# Substitutions in a Nanobody Against Killer Protein

The target is Killer protein from Betaproteobacteria.

Target sequence: MVKTFRHKGLQKFFESGSLAGVQPHHAARLRMQLAALDTAQEIEDMSIPGFRLHPLKGREKGRWSIWVNGSWRLTFEFRDGDAYVLDYEDYH

Starting nanobody, numbered sequentially along the chain: QVQLQESGGGLVQPGGSLRLSCAASGRLEGVLWGSWFRQAPGKEREFVATARISTGKTFYADSVQGRFTVSRDNAKNTVYLQMNSLKPEDTAVYYCAISKQIAPDRYKYYWGQGTQVTVSS

Folding the sequences together gives this model.
């Protein structure tokens, strides 16, 4: 289950569907990615083709990344079937 | 190595139906998801539907929800896409893709060559 957010706009999008804090053309992609993450029981459930699931290193060790579009990423910690500290970042 | 072969594409009138098949062969240990993507001329490749091989759990793009059904037959190593109520905007090359776990935190993705679907009156 999705539990906590670093990104407030993403949190509002997840909780209410508000587009105020996310790129509007990402909405359909984010909705599917968040639905997958909210129902994931193991990290492999996020390995859908096109998501480019991979672990982060260095200062972000312990976090995972999936690709949204362009330079945008959705990042999170995942443990015991729950996702924490979700962020939505432009990695250009 | 994994090879994917799509079949079942063709020309169909609006409102019609098609069933696509994706047969997988090669080293299939660790396959996780079987997915469908499509690419129309001049557009980026977009997600259509996916099925979790072990459980049959599915996700769909909003544009196909309620019209398309993804499924799998694990005995035949095949993923299907049943497409109903087809519209001209569904015209695209449809690609099968799979994800495979190759190490505890490492995944590899394989793509088919694609099959053409054309919806035209």

All structures and binding effects described here are computed, not measured, and any of them may be wrong.

## 1. Trial 1: Y107W

The substitution Y107W, in CDR3 of the binder, is expected to enhance affinity, and it becomes part of the working design. In the starting design, Y107 packs against E44, S47 and L53 of the target. W107 keeps all three contacts and adds W64 of the target. The likely benefit is the larger aromatic surface of tryptophan. The gain comes despite losses elsewhere: binder W33 no longer hydrogen-bonds to the backbone of target E44, R52 gives up its salt bridge with target E42, and Q101 loses its hydrogen bond to target E44.

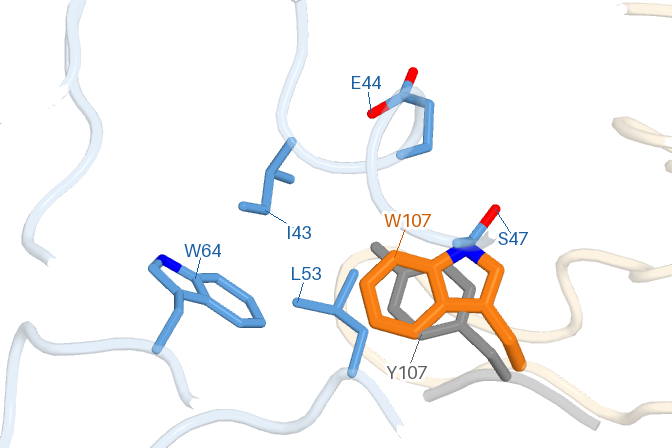
Y107W beside target residues E44, S47, L53 and W64, with the old side chain in gray, the new one in orange and the target in blue. In every panel, a dashed line is a polar contact in that particular model; only those that persist from model to model count as bonds in the text.

## 2. Trial 2: L32N/W33H

Two neighboring CDR1 substitutions, L32N and W33H, are made together, and the pair ranks higher in predicted affinity than the working design, so both are carried forward. Before the change, L32 packs on target E44, and W33 packs on target D45 and I48. Afterward, N32 hydrogen-bonds to target S47, while H33 hydrogen-bonds to the backbone of E44 and D45 and packs on D45, S47 and I48. Binder R52 also regains its salt bridge with target E42. A plausible reason is that two polar side chains suit this polar stretch of the target better than two hydrophobic ones, though the trial cannot say which substitution matters more.

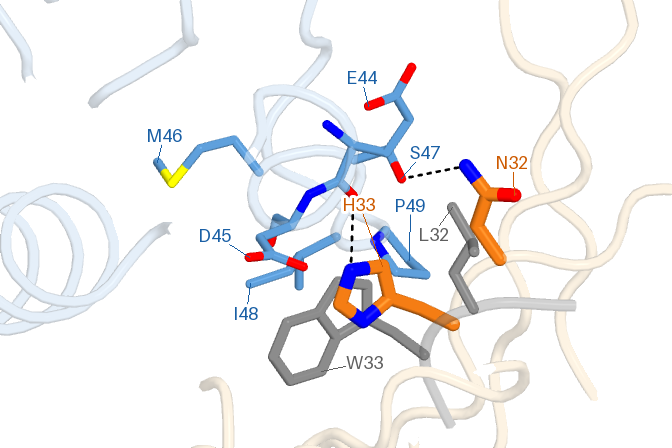
L32N and W33H beside target residues E44, D45, S47 and I48.

## 3. Trial 3: H33R/Y109R

This trial places arginine at two positions, H33R in CDR1 and Y109R in CDR3. The double variant ranks far worse by prediction, and the working design stays as it was. H33 supplies hydrogen bonds to the backbone of target E44 and D45, and Y109 packs on target P49. For the variant, the model does not settle on a reliable placement, so there are no new contacts to compare. Charge alone does not account for the result, since an arginine at 33 would be near acidic target residues. The two substitutions cannot be judged separately.

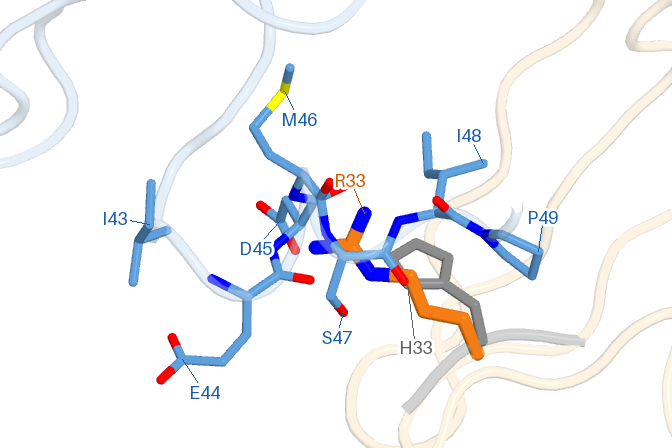
H33R, laid onto the earlier design's pose, beside target residues E44, D45, S47 and I48.

## 4. Trial 4: D105M/W107L

Both substitutions, D105M and W107L, fall in CDR3. Together they are computed to be unfavorable, and the working design is retained. M105 keeps the contacts that D105 makes with target P55 and W64. At 107 more is lost: W107 packs on target S47, L53 and W64, whereas L107 reaches only S47. Binder W111 also loses its packing on target P49. The smaller, non-aromatic leucine probably covers too little of the target surface, although D105M may contribute to the decline.

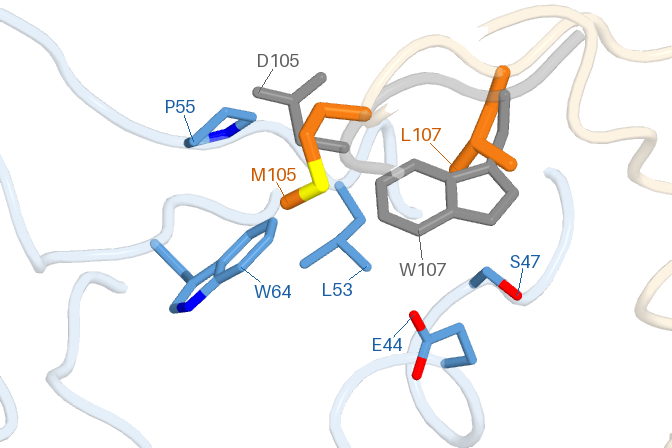
D105M and W107L beside target residues S47, L53, P55 and W64.

## 5. Trial 5: S35K/Y109W

Here S35K in CDR1 is combined with Y109W in CDR3. The predicted affinity drops by a large margin, leaving the working design unchanged. In that design, S35 and Y109 both pack on target P49. No dependable pose emerges for the variant, so its contacts cannot be described. Both new side chains are larger than the ones they replace, and crowding around P49 is one possible explanation. Nothing here separates the effect of the lysine from that of the tryptophan.

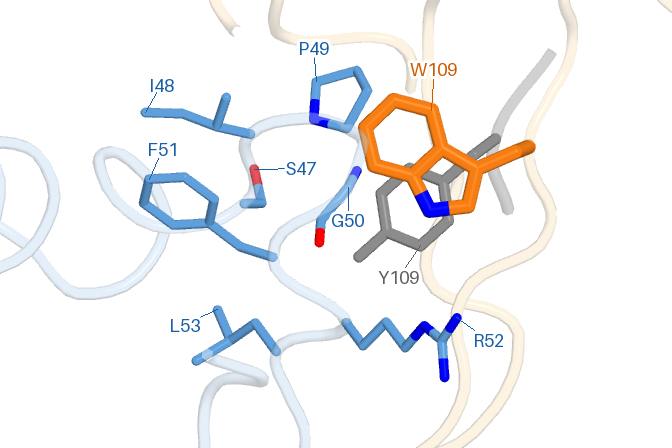
Y109W, laid onto the earlier design's pose, beside target residues P49 and G50.

## 6. Trial 6: T50I/S99L

T50I in CDR2 is joined by S99L in CDR3, and the modelled interface deteriorates severely. Neither substitution is kept. T50 packs on target I48, while S99 hydrogen-bonds to the backbone of target S47 and packs on P49. The model again gives no trustworthy placement for the variant. One certain difference is that a leucine side chain cannot form the hydrogen bond that S99 makes, which may be part of the cost. The share due to T50I remains unknown.

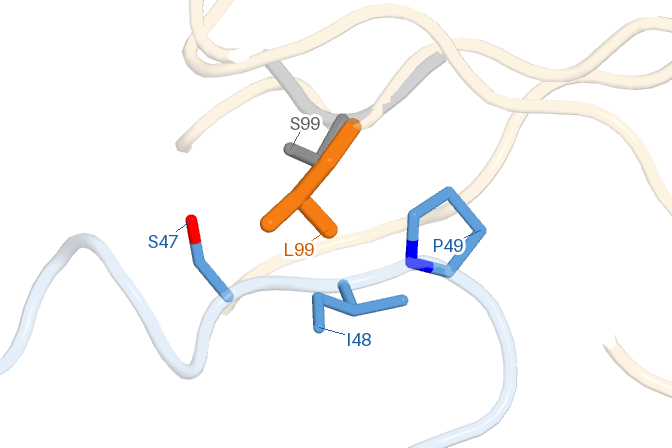
S99L, laid onto the earlier design's pose, beside target residues S47, I48 and P49.

## 7. Trial 7: Y109N

With Y109N, a single CDR3 substitution, predicted affinity is essentially unchanged, and the working design stays in place. Y109 packs on target P49, and N109 does the same. The preserved contact fits the neutral outcome, and it suggests that an aromatic ring is not essential at this position.

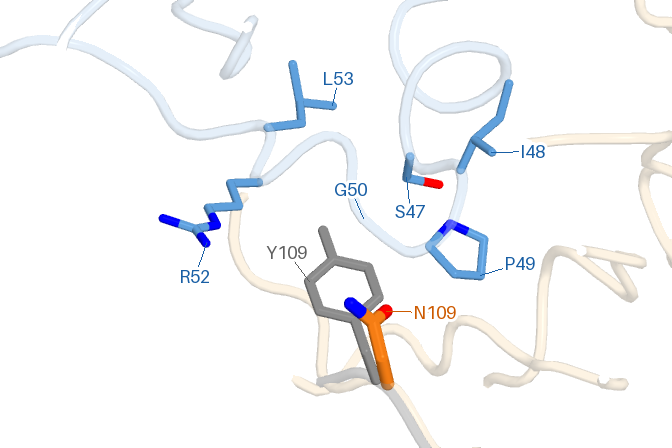
Y109N beside target residues P49 and G50.

## 8. Trial 8: F59Y/W107I

This pair consists of F59Y in CDR2 and W107I in CDR3. It ranks far worse than the working design in predicted affinity and is not adopted. F59 packs on target M32, A35 and A36. Y59 keeps only A36, though it gains a hydrogen bond to target T39. I107 retains S47 and L53 of the target but loses W64. Elsewhere, H33 loses its hydrogen bond to the backbone of target E44, and D105 loses its contacts with target P55 and W64. The likely problem is reduced hydrophobic packing at both substituted positions, but their separate contributions are unresolved.

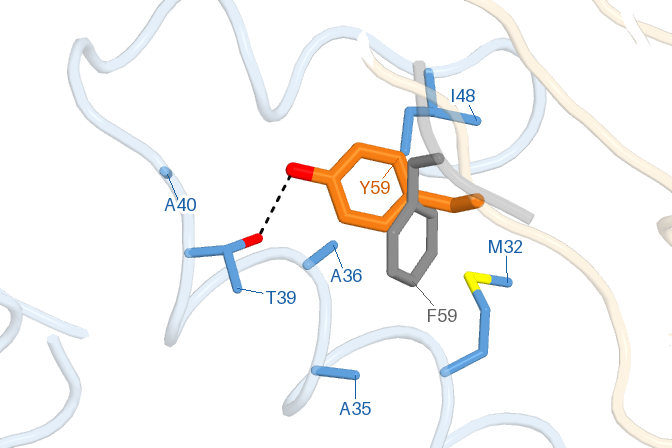
F59Y beside target residues M32, A35, A36 and T39.

## 9. Trial 9: R52W/Y109F

R52W in CDR2 and Y109F in CDR3 are computed to be strongly unfavorable together, so the working design continues unaltered. R52 forms salt bridges with target E42 and D45 and packs on E44. W52 only packs on D45. F109, like Y109, packs on target P49. Small gains appear elsewhere, including a hydrogen bond from S99 to target S47. The most economical inference is that neutral tryptophan cannot replace a positive charge facing acidic residues, though Y109F is not excluded as a contributor.

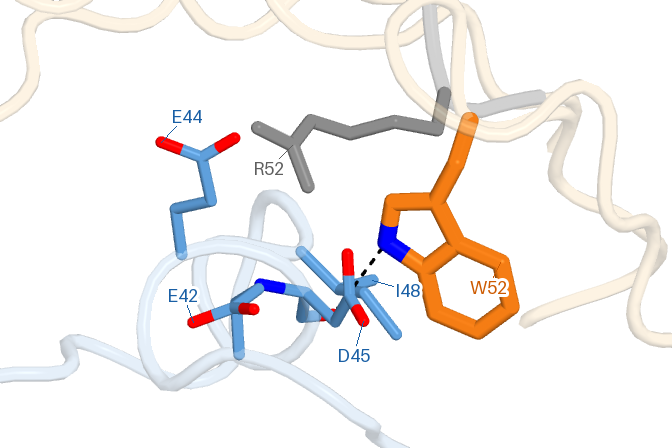
R52W beside target residues E42, E44 and D45.

## 10. Trial 10: H33W/T50M

For H33W in CDR1 combined with T50M in CDR2, a large loss of affinity is predicted, and the working design is not updated. W33 still hydrogen-bonds to the backbone of target D45 and packs on D45 and I48, but it loses the backbone hydrogen bond to E44 and the packing on S47. M50 packs on target I48, just as T50 does. Binder F47 loses I48, R52 loses its packing on E44, and K57 loses its hydrogen bond to the backbone of target T39. The weaker polar contact at 33 may matter, but the pair leaves the role of T50M open.

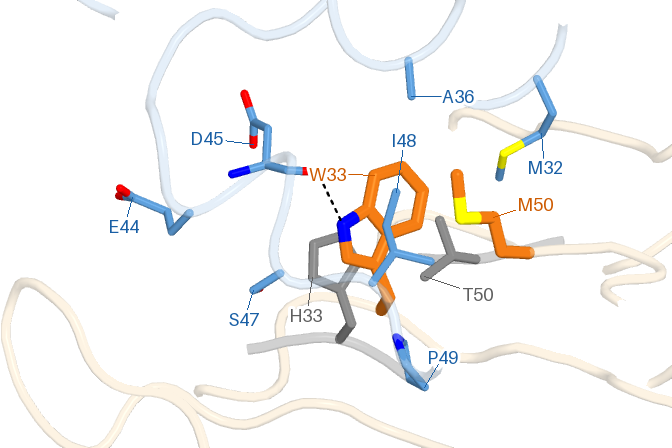
H33W and T50M beside target residues E44, D45, S47 and I48.

## 11. Trial 11: H33W

On its own, H33W ranks worse in predicted affinity, and H33 remains in the working design. W33 packs on the same target residues as H33, namely D45, S47 and I48, but it hydrogen-bonds only to the backbone of D45 and no longer to that of E44. Binder K57 loses its salt bridge with target D45 and gains a hydrogen bond to T39. Extra aromatic size apparently does not make up for the lost polar contacts. The decline is smaller than that of H33W/T50M, which hints that T50M adds a cost of its own.

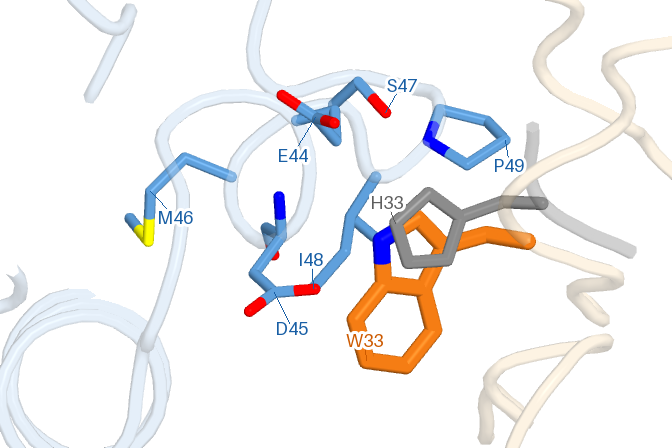
H33W beside target residues E44, D45, S47 and I48.

## 12. Trial 12: S35R/P104R

Two arginines enter together, S35R in CDR1 and P104R in CDR3. The combination is expected to reduce affinity, so S35 and P104 are kept. S35 packs on target P49. R35 instead hydrogen-bonds to S47, through both its backbone and its side chain, and packs on I48. P104 only grazes target E44, and R104 makes no stable contact with the target. Meanwhile N32 loses its hydrogen bond to S47, and H33 exchanges its bonds to the backbone of E44 and D45 for one to the D45 side chain. The new bonds at 35 may come at the expense of the neighboring CDR1 contacts.

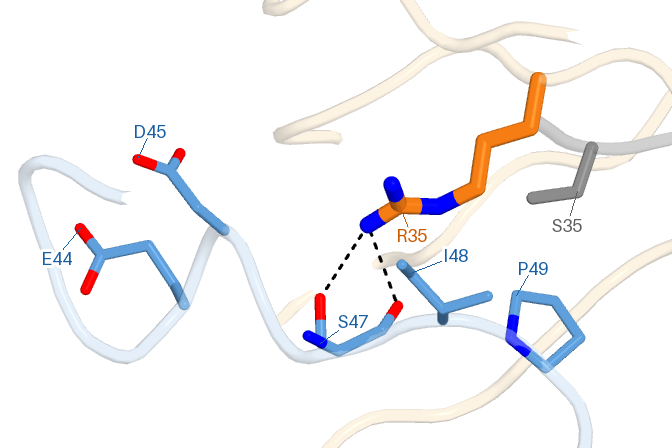
S35R beside target residues S47, I48 and P49.

## 13. Trial 13: A97E

The single CDR3 substitution A97E is predicted to be far worse for binding, and A97 is retained. A97 packs on target P49. E97 keeps that contact and adds a hydrogen bond to the backbone of target G50, so the local contacts alone do not explain the result. Farther away, N32 loses its hydrogen bond to S47, H33 shifts a bond from the backbone of E44 to S47, and D105 loses W64. A larger, charged side chain may disturb the surrounding fit.

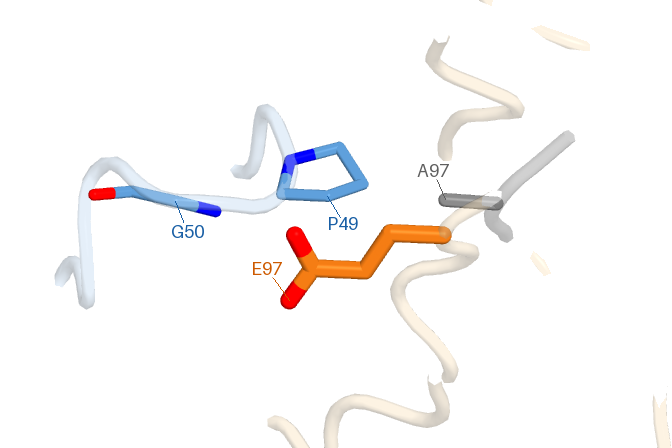
A97E beside target residues P49 and G50.

## 14. Trial 14: D105G/Y109D

D105G and Y109D, both in CDR3, rank better together in predicted affinity than the working design, and both are carried forward. D105 packs on target P55 and W64, whereas G105 makes only marginal contact with L53, H54 and P55. D109 keeps the packing of Y109 on target P49 and adds a hydrogen bond to the backbone of G50. That new polar contact may help, but the trial does not show whether D109, G105 or both are responsible.

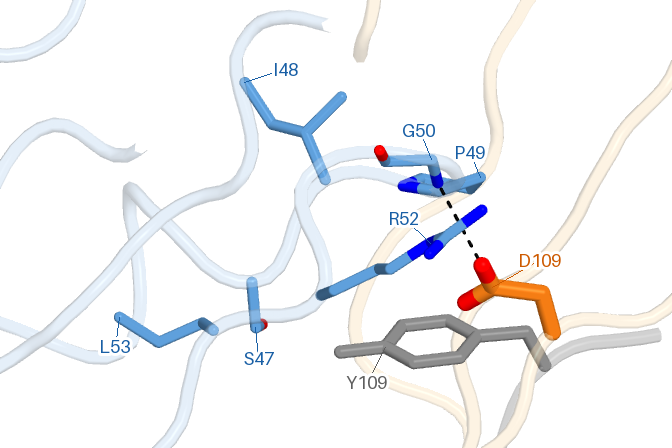
Y109D beside target residues P49 and G50.

## 15. Trial 15: T50W/F59V

The CDR2 substitutions T50W and F59V are made together. The modelled interface becomes much worse, and the working design stands. W50 packs on target M32 and A36 as well as I48, which T50 already touches. V59, by contrast, makes only faint contact with M32 and A35, where F59 packs firmly on M32, A35 and A36. H33 also loses its hydrogen bond to the backbone of E44, and S35 loses P49. The added tryptophan surface does not seem to compensate for the smaller side chain at 59 and the disruption elsewhere, though the two effects remain entangled.

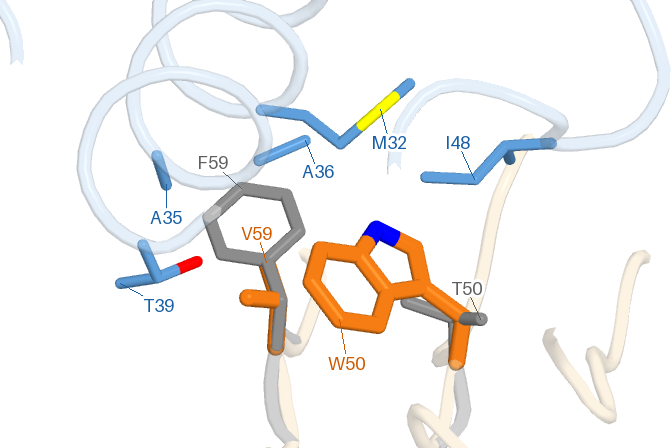
T50W and F59V, with the old binder laid onto the new pose, beside target residues M32, A35, A36 and I48.

## 16. Trial 16: H33W

H33W is tested alone again, now alongside G105 and D109, and it ranks far worse by prediction. H33 therefore stays. W33 packs on target D45 and I48 but loses the packing on S47 and both hydrogen bonds, to the backbone of E44 and of D45. F47 loses its contact with I48, and K57 no longer packs on D45. The loss of polar contacts at 33 is more complete than in the earlier test of the same substitution, which is consistent with the larger predicted penalty.

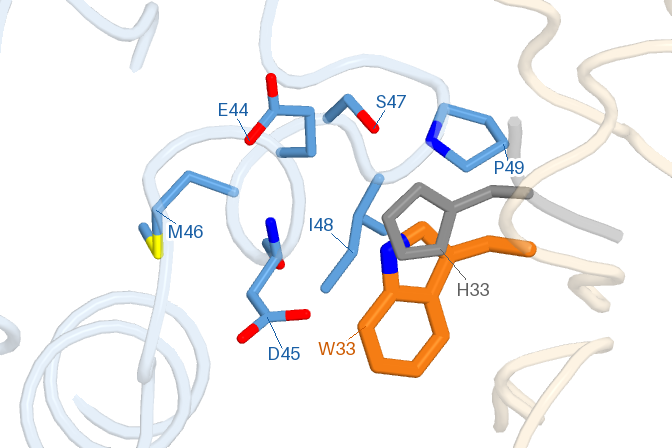
H33W beside target residues E44, D45, S47 and I48.

## The final design

The best design is the one carried out of trial 14. It differs from the start by L32N, W33H, D105G, Y107W and Y109D, and its predicted affinity is far better.

Final sequence: QVQLQESGGGLVQPGGSLRLSCAASGRLEGVNHGSWFRQAPGKEREFVATARISTGKTFYADSVQGRFTVSRDNAKNTVYLQMNSLKPEDTAVYYCAISKQIAPGRWKDYWGQGTQVTVSS

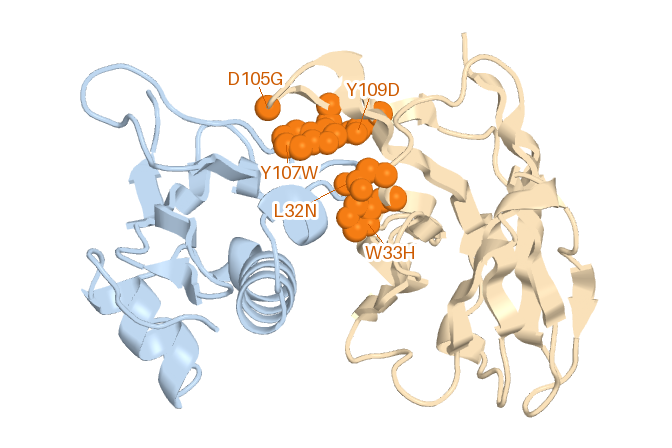
The complete final complex, with the target in pale blue, the binder in pale orange and the substituted side chains as orange spheres.

## What this target wants from a binder

The predictions favor a binder that combines polar contacts along target E42 to G50 with hydrophobic packing on either side. Position 33 favors histidine, which hydrogen-bonds to the backbone of E44 and D45. Tryptophan there is unfavorable in both single tests, and arginine fails in a pair. Asparagine at 32 accompanies the histidine in a favorable pair, so its own value is unproven.

Position 52 appears to need a positive charge facing E42 and D45, although its only replacement, tryptophan, was tested alongside Y109F. K57 and D62 also form salt bridges, with target D45 and R31, but neither was varied.

Position 107 favors a broad aromatic side chain that spans S47, L53 and W64. Tryptophan outranks tyrosine directly, while leucine and isoleucine appear only in unfavorable pairs. Phenylalanine at 59 suits the surface of M32, A35 and A36, and both its tyrosine and valine replacements belong to unfavorable pairs.

Around I48 and P49, small side chains are the safer choice. A97E is harmful by itself. Larger replacements for S35, T50 and S99 also fare poorly, but always in combination with another change. Position 109 is more tolerant: asparagine is neutral there, and aspartate belongs to a favorable pair with G105. Hydrogen bonding to the G50 backbone is no guarantee of success, since E97 makes that contact too.

The main things to avoid are bulk near P49, loss of charge at 52, and trading the polar contacts of H33 for aromatic size.